The DNA repair protein RadC from Eubacteriales presents a site where hydrophobic and charged side chains sit side by side. Its helices expose leucine, isoleucine, methionine and phenylalanine among arginine, lysine and glutamate, so a binder has to cover the nonpolar surface without stranding charges away from water. All structures and outcomes described here are computed predictions, and none comes from an experiment.

Target sequence: MKINDDFKLNVVSVRLVKEAPILSDIKISNPEAAVQVLGKYLCEMDREVLCVVNLKSDNTPINCTMASMGSLNQSIVSPREIFKASILSNAAHMLLIHNHPSGSLKPSKEDIEITDRLIKLTDLMEIPLLDHIIVGGDEAQYFSMREKGIMLHRRTVFEQDYNNLKFNDSAMVAEKEKSR

Starting design, a 64-residue minibinder: MMSLSEYAREAQFRYELLAEAIDAFERGGTEADAARVRREGRNMKRAAREYNRALDEYLRENGQ

This is the structural model for those sequences.
């Protein structure tokens, strides 16, 4: 064999590969628009799909990645693969969004655990996780962990006591620090 | 760093170190583990920016 590796260019795992885009009727210029477009797409899925939306420092959306597909629980989420994509995208912030095929908007224990796990790591990586959105059903309704006060001080407020919590939209507004 | 493949190898190396640091932090959770994730995260970001810059230049120069 006279051919050596000097004549091969490795196709490396650090390169982003574009997939077919999700088309939008609206301009995708902010995180809310990205969530609306991606949420509509995810609500049609018959499986749980977890997506990461990568954001610029001004929160303009860059792209999204499908971090998990086909799993009914969190066992296959890989933070290293998420960060590889976010770092290669030069992301400054990120969002999580996933669907519940059942239509329920209630976070599972696994949803809370994944969120807490990623809050810790994204803080260390200096690519903060801004929110985790759950979409479901045949309507454009969503559950925002940030809006419901679940994400405070770069962690979830009930990371160790999930089984003792009761979810109620009006009761889930966080007892945040009373900063005036 | 001169060649695109050299930048790609450096970025892959830094990713592997970051992945190991993340795994260690998730197992042990010490402040030393956290400091390692912060450091390797910054190193990987730098390597990725250099690789992306080199890739963009290569594509422009090669009529792509």
């Amino acid at each position: 064999m006279k051919i050596n590796d000097d004549f091969k260019l490795n196709v490396v795992s650090v390169r982003l590969v574009k997939e077919a885009p999700i088309l939008s009727d609206i301009k995708i210029s902010n995180p809310e628009a990205a969530v609306q477009v991606l949420g509509k797409y995810l609500c049609e899925m018959d499986r749980e799909v977890l997506c990461v939306v990568n954001l610029k420092s001004d929160n303009t959306p860059i792209n999204c990645t499908m971090a998990s597909m086909g799993s009914l629980n969190q066992s296959i989420v890989s933070p290293r693969e998420i960060f590889k994509a976010s770092i290669l995208s030069n992301a400054a912030h990120m969002l999580l969004i996933h669907n519940h095929p059942s239509g329920s908007l209630k976070p599972s224990k696994e949803d809370i655990e994944i969120t807490d796990r990623l809050i810790k790591l994204t803080d260390l990586m200096e690519i903060p996780l801004l929110d985790h959105i759950i979409v479901g059903g045949d309507e454009a309704q969503y559950f925002s962990m940030r809006e419901k006060g679940i994400m405070l001080h770069r962690r979830t407020v009930f990371e160790q006591d999930y089984n003792n919590l009761k979810f109620n939209d009006s009761a889930m507004v966080a007892e945040k620090e009373k900063s005036r | 760093m001169m060649s695109l493949s050299e930048y790609a190898r450096e970025a892959q190396f830094r990713y592997e170190l970051l992945a190991e640091a993340i795994d260690a932090f998730e197992r042990g959770g010490t402040e030393a583990d956290a400091a390692r994730v912060r450091r390797e995260g910054r190193n990987m970001k730098r390597a990725a920016r250099e690789y992306n810059r080199a890739l963009d230049e290569y594509l422009r120069e090669n009529g792509q």

The binder lays two helices across the site, the first over target Arg80, Phe83 and Leu121, the second over target Ile87, Leu124 and Met125. Each design makes replacements in the best design so far and is compared with it.

## Design 1: Tyr15 to Ser

Replacing Tyr15 with Ser gives a large predicted loss. In the binder's first helix, the tyrosine lies against target Arg80 and Lys84 and hydrogen bonds to Glu81. Serine is probably too short to do the same, and the binder can no longer be placed reliably.

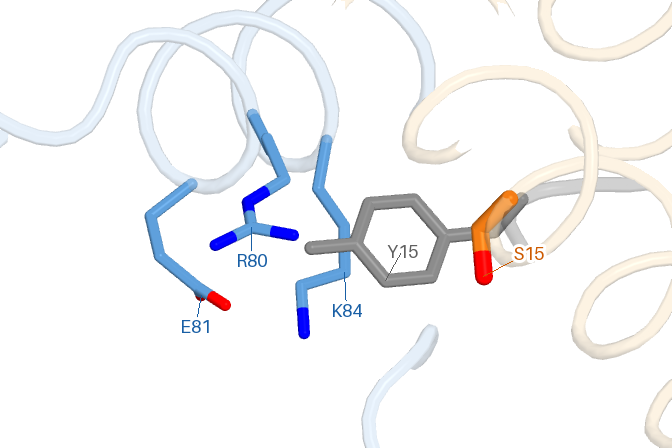
Tyr15 to Ser, overlaid on the earlier pose, with the old side chain gray, the new one orange, and target Arg80, Glu81 and Lys84 blue. Only one of the repeated predictions is pictured each time, with dashes for its possible hydrogen bonds; only those that persist from model to model count as bonds in the text.

## Design 2: Ala19 to Gly

With Ala19 to Gly, the design is predicted to bind better and becomes the best design so far. The first-helix alanine rests against target Arg80, whereas glycine hydrogen bonds to it through the backbone. Glycine usually costs helix stability, but removing the methyl may let the arginine reach the main chain.

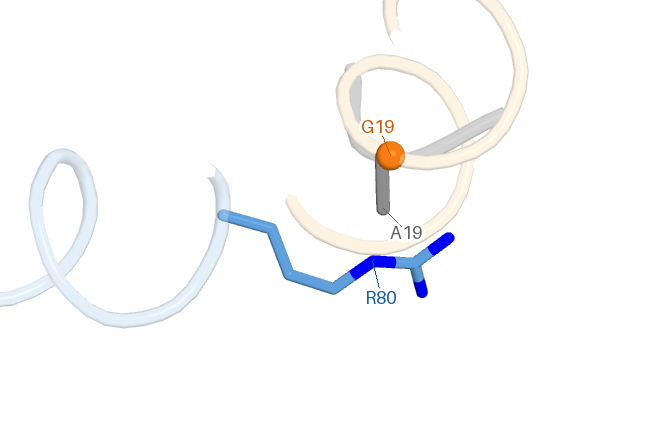
Ala19 to Gly, beside target Arg80.

## Design 3: Lys45 to Arg

Lys45 to Arg is computed to be unfavorable. From the second helix, lysine touches target Ile87 and Ile127 and hydrogen bonds to the Met125 backbone. Arginine gives up the Ile127 contact and adds a salt bridge to target Glu126, which apparently does not compensate.

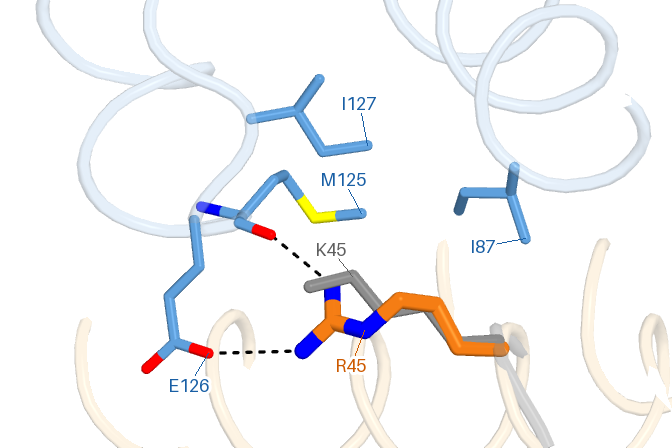
Lys45 to Arg, with the old binder overlaid on the new pose, near target Ile87, Met125, Glu126 and Ile127.

## Design 4: Glu26 to Asn and Ala48 to Leu

Together, Glu26 to Asn and Ala48 to Leu are predicted to be strongly deleterious, and no dependable binding mode emerges. Glu26 forms a salt bridge with target Arg117, which neutral asparagine cannot do. Ala48 sits against target Ile87, where leucine may be crowded. Either replacement could be responsible.

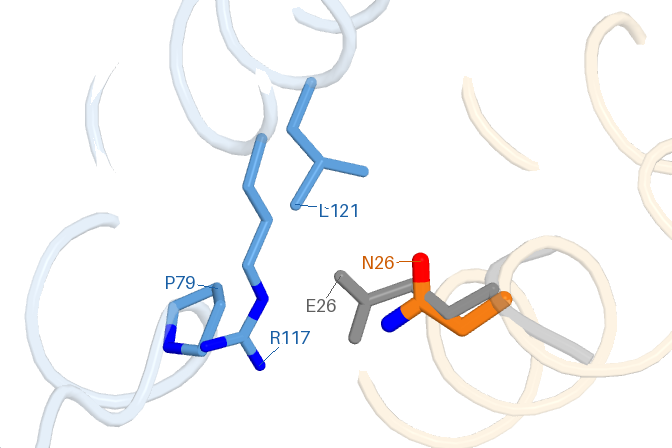
Glu26 to Asn, overlaid on the earlier pose, near target Pro79, Arg117 and Leu121.

## Design 5: Ile22 to Val

The Ile22 to Val design is predicted to bind far more weakly. Isoleucine reaches from the first helix to target Phe83 and Leu121. Valine is only one carbon smaller, yet the binder's placement becomes uncertain, suggesting that this hydrophobic patch needs the extra reach.

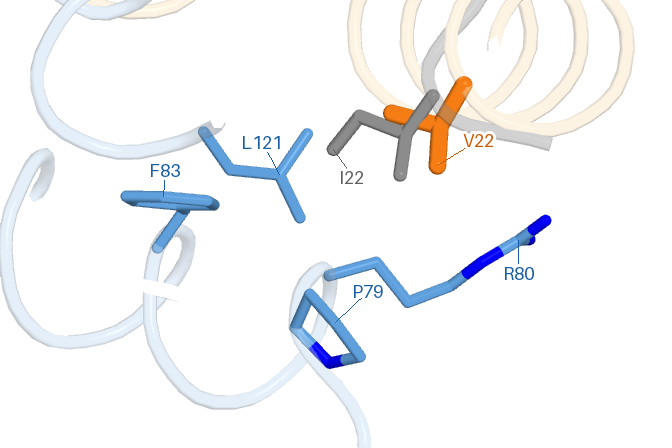
Ile22 to Val, overlaid on the earlier pose, among target Pro79, Arg80, Phe83 and Leu121.

## Design 6: Met44 to Glu

A large predicted loss follows Met44 to Glu. Both side chains touch target Ile87 from the second helix, but glutamate brings a charge to a nonpolar surface and probably pays for shedding water. Binder Val37 also loses contact with target Met125.

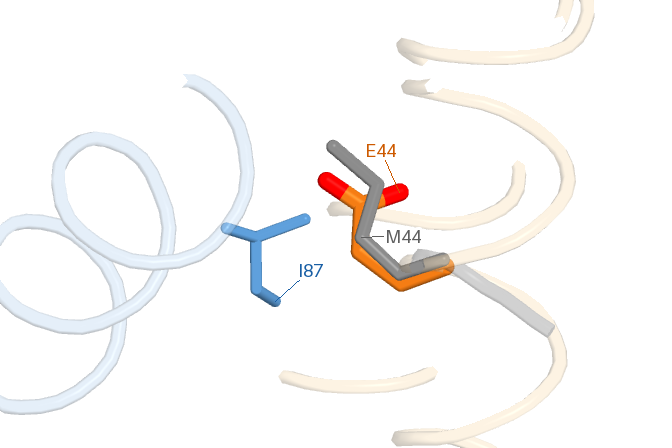
Met44 to Glu, beside target Ile87.

## Design 7: Ala8 to Pro and Ala34 to Thr

With Ala8 to Pro and Ala34 to Thr, the design is predicted to bind worse. Ala8 has no persistent partner, and proline only grazes target Phe7, while threonine keeps Ala34's contact with target Leu124. The binder shifts, and its Val37 leaves target Met125. Proline may distort the first helix, or threonine may suit the second poorly, but the effects cannot be separated.

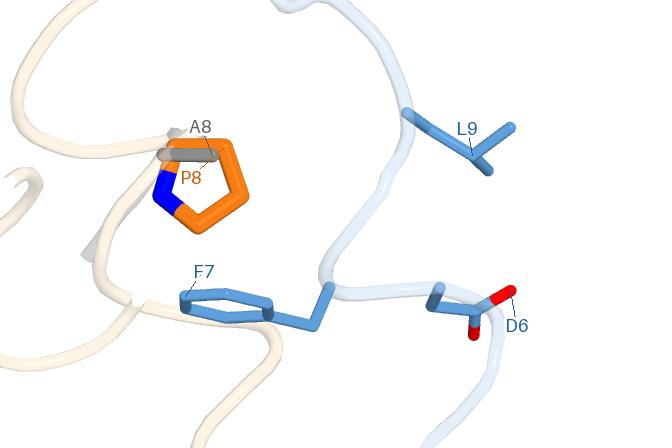
Ala8 to Pro, with the old binder overlaid on the new pose, near target Asp6, Phe7 and Leu9.

## Design 8: Ala48 to Ile

Ala48 to Ile is predicted to be deleterious. Isoleucine keeps the contact with target Ile87 and adds Leu88, and binder Ile22, Met44 and Tyr51 gain contacts too. However, binder Asn52 loses its hydrogen bond to the target Leu88 backbone. The added bulk may change how the second helix sits, at a cost the new contacts do not repay.

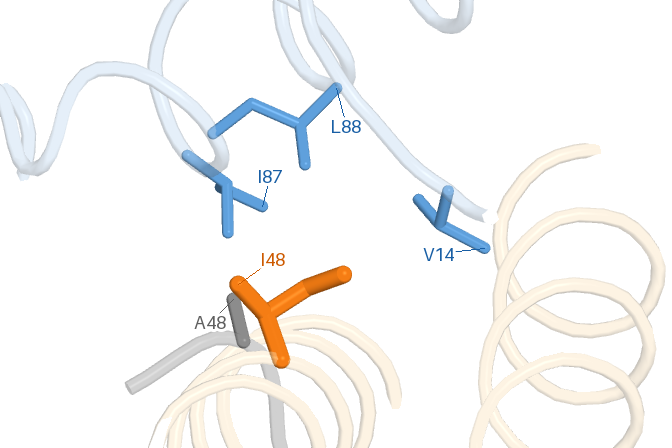
Ala48 to Ile, near target Val14, Ile87 and Leu88.

## Design 9: Asp23 to Gln

Asp23 to Gln is computed to be highly unfavorable, leaving no well-defined complex. The first-helix aspartate forms a salt bridge with target Arg80. Glutamine is longer and neutral, so the likely cause is the missing countercharge.

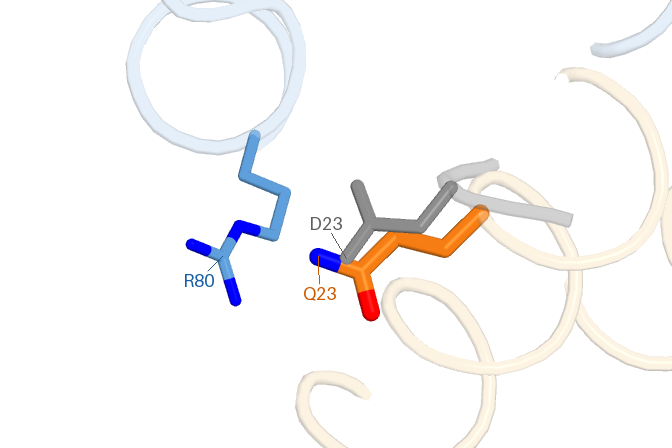
Asp23 to Gln, beside target Arg80.

## Design 10: Ser3 to Thr and Met44 to Phe

Combining Ser3 to Thr with Met44 to Phe brings a predicted gain, and both are carried forward with Gly19. Binder position 3, in a loop, has no lasting target contact before or after. Phenylalanine keeps methionine's contact with target Ile87 and also lies against Lys84, whose hydrocarbon stem suits a ring. That makes it the likelier contributor, although neither replacement is tested alone.

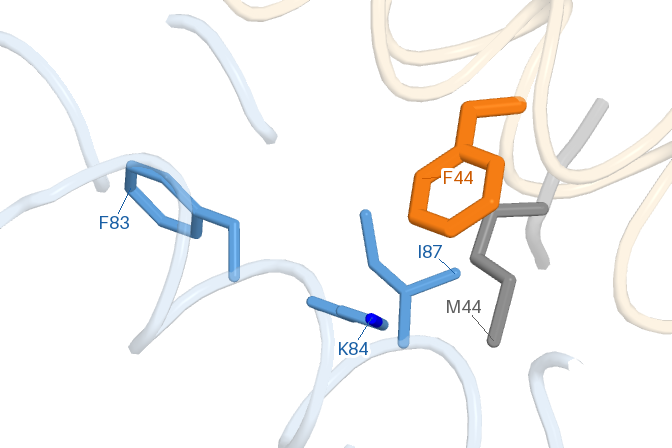
Met44 to Phe, near target Phe83, Lys84 and Ile87.

## Design 11: Tyr15 to Ser

In this background, Tyr15 to Ser is predicted to be neutral. Serine gives up target Arg80 and Glu81 and only brushes Lys84, while binder Ile22 trades target Phe83 for Met125. The contrast with design 1 suggests that the replacements adopted since then make the interface less reliant on the tyrosine, which is nevertheless retained.

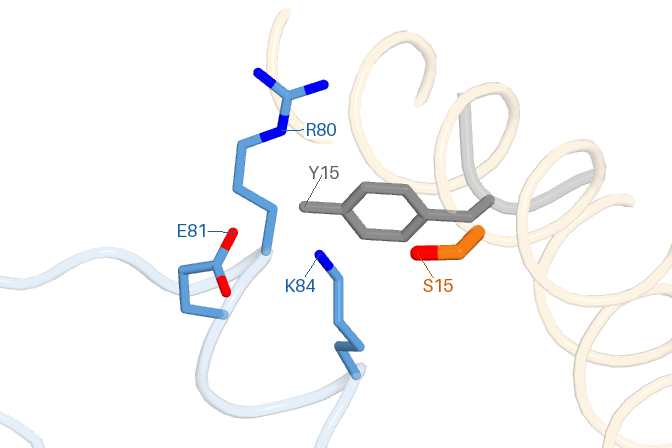
Tyr15 to Ser, near target Arg80, Glu81 and Lys84.

## Design 12: Gln12 to Ile

After Gln12 to Ile, the design is predicted to bind much worse. Either residue touches target Val14 from the first helix, but binder Gly19 loses its backbone hydrogen bond to target Arg80. Isoleucine looks a natural partner for valine, yet its branching may nudge the helix out of position.

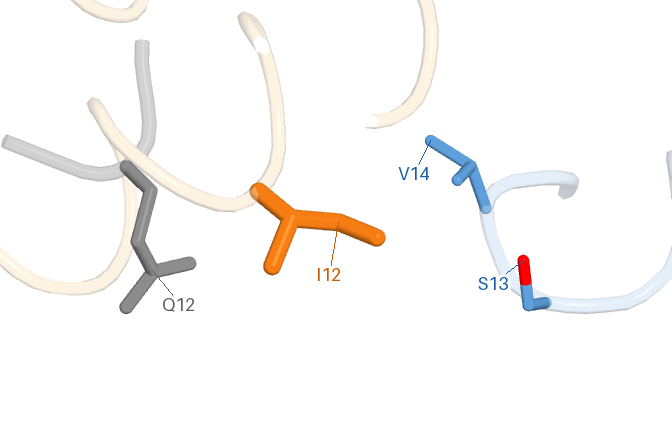
Gln12 to Ile, near target Ser13 and Val14.

## Design 13: Leu55 to Ala

Leu55 to Ala leaves predicted binding essentially unchanged and is not adopted. Neither side chain engages the target consistently from this second-helix position, so there is presumably little to lose.

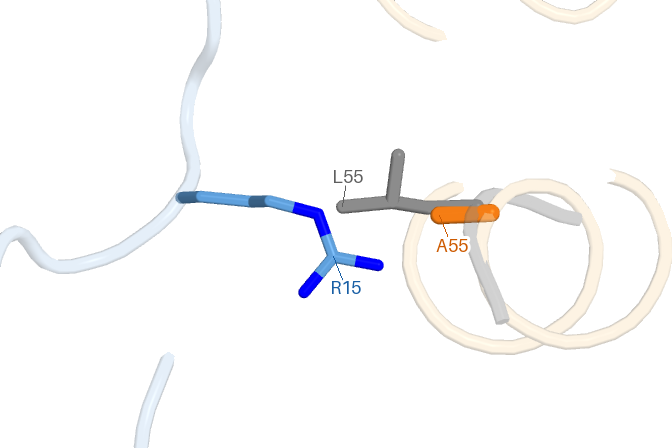
Leu55 to Ala, with target Arg15.

## Design 14: Tyr15 to Asp and Glu20 to Trp

Pairing Tyr15 to Asp with Glu20 to Trp produces a large predicted loss. Aspartate exchanges the tyrosine's contacts for a salt bridge to target Lys84. Glu20 only skims target Arg80, and tryptophan finds no stable partner. Binder Gly19 and Asp23 both lose their bonds to that arginine, which plausibly explains the result without showing which replacement is responsible.

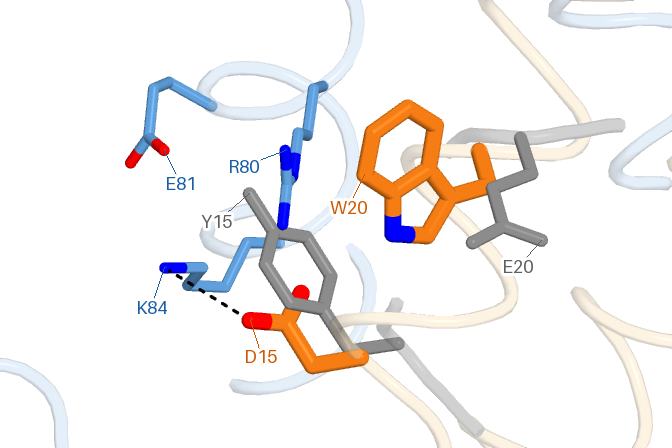
Tyr15 to Asp and Glu20 to Trp, near target Arg80, Glu81 and Lys84.

## Design 15: Gln12 to Arg

Gln12 to Arg is predicted to be strongly deleterious. Glutamine rests on target Val14, whereas with arginine the complex is too uncertain to assign contacts. Repulsion from target Arg80 and Lys84 is one possible cause.

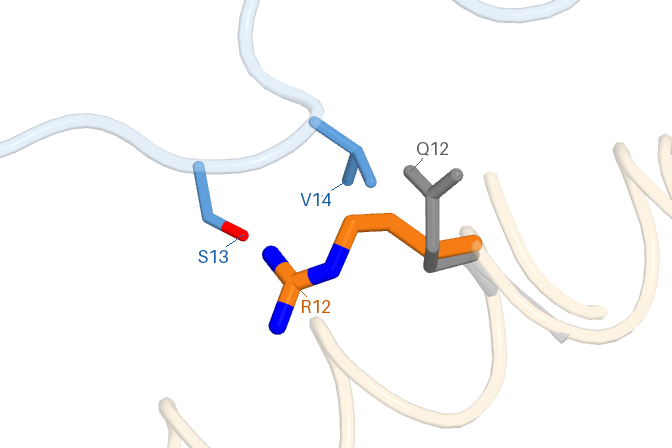
Gln12 to Arg, overlaid on the earlier pose, near target Ser13 and Val14.

## Design 16: Lys45 to Arg

Lys45 to Arg is now computed to be neutral, and lysine stays. Arginine again keeps target Ile87 and the Met125 backbone bond while losing Ile127, this time without the Glu126 salt bridge. Binder Ile22 gains contact with target Arg80, but the contacts do not clearly explain the difference from design 3.

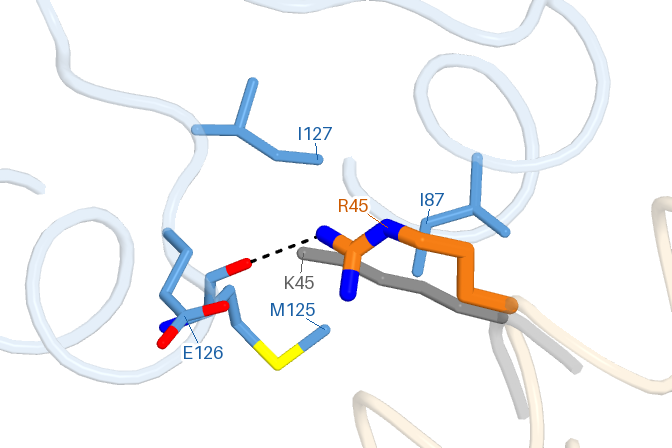
Lys45 to Arg, near target Ile87, Met125, Glu126 and Ile127.

## Design 17: Gln12 to Glu

The Gln12 to Glu design is predicted to bind more tightly and becomes the best design so far. Glutamate leaves target Val14 and has no steady partner, but binder Glu16 now forms a salt bridge with target Arg80, which binder Ile22 also touches. Added negative charge probably complements this basic patch, consistent with the predicted loss for arginine here.

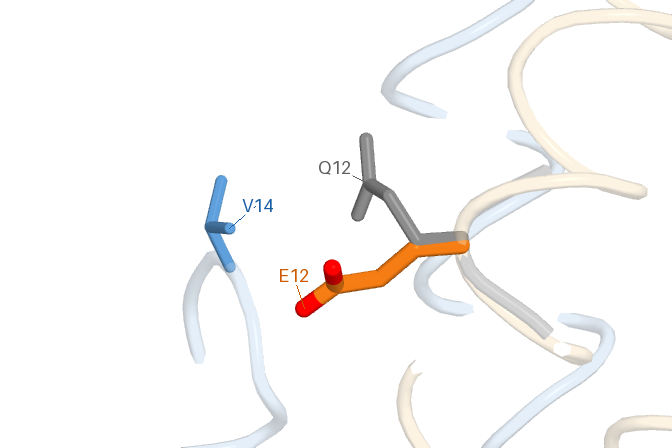
Gln12 to Glu, with target Val14.

## Design 18: Tyr15 to Ser

With Glu12 in place, Tyr15 to Ser makes no appreciable predicted difference and is not kept. Of the tyrosine's contacts, only a glancing one with target Lys84 remains. Binder Glu12 pairs with that lysine, Phe44 reaches target Leu88, and Ile22 moves from target Phe83 to Met125. These adjustments may offset the missing ring.

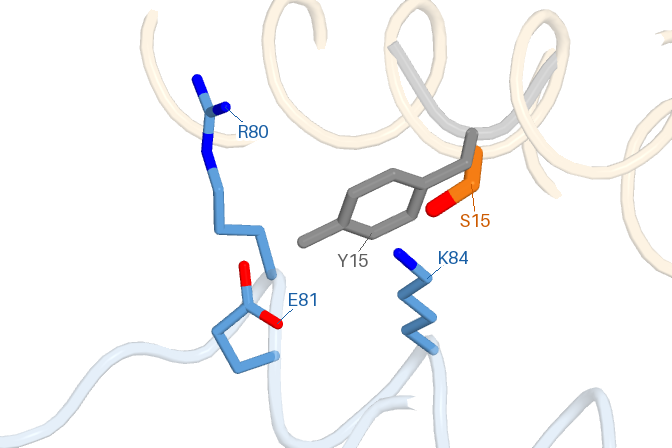
Tyr15 to Ser, with target Arg80, Glu81 and Lys84.

## What this target wants

The overall best is design 17, which carries Ser3 to Thr, Gln12 to Glu, Ala19 to Gly and Met44 to Phe. It has a confidently modelled interface and is predicted to bind far better than the starting design.

Its sequence: MMTLSEYAREAEFRYELLGEAIDAFERGGTEADAARVRREGRNFKRAAREYNRALDEYLRENGQ

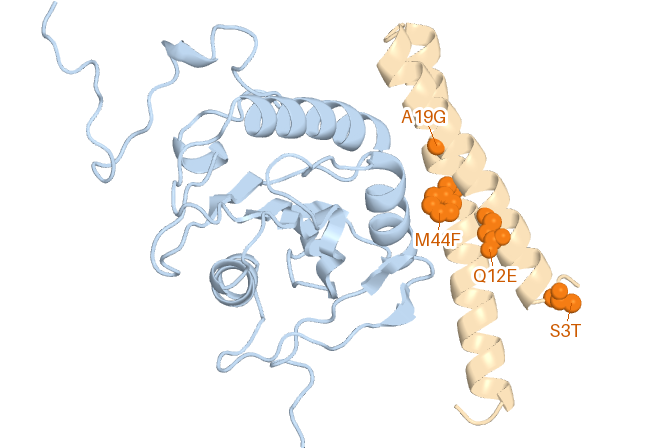
The final complex, with the target pale blue, the binder pale orange, and side chains that differ from the start as orange spheres.

The predictions favor an acidic first helix facing the target's basic residues. Binder Glu16 and Asp23 pair with target Arg80, Glu26 pairs with target Arg117, and Glu12 adds negative charge. Glycine is preferred to alanine at binder position 19, although its hydrogen bond is not among the final contacts. Tyr15 matters in the starting design but can yield to serine in the later ones.

On the nonpolar surface, they favor binder Ile22 against target Phe83 and Leu121, and a large hydrophobic residue at position 44 against target Ile87. Binder Leu18, Phe25 and Val37, never varied, cover target Leu121, Leu124 and Met125. Alanine is preferred at binder position 48, and lysine at 45, bonded to the target Met125 backbone, does at least as well as arginine.

They disfavor shortening binder Ile22, removing the charge of Asp23, placing glutamate at 44, enlarging Ala48, or putting isoleucine or arginine at 12. An added salt bridge or hydrophobic contact does not ensure a predicted gain, especially when the hold on target Arg80 is lost along the way.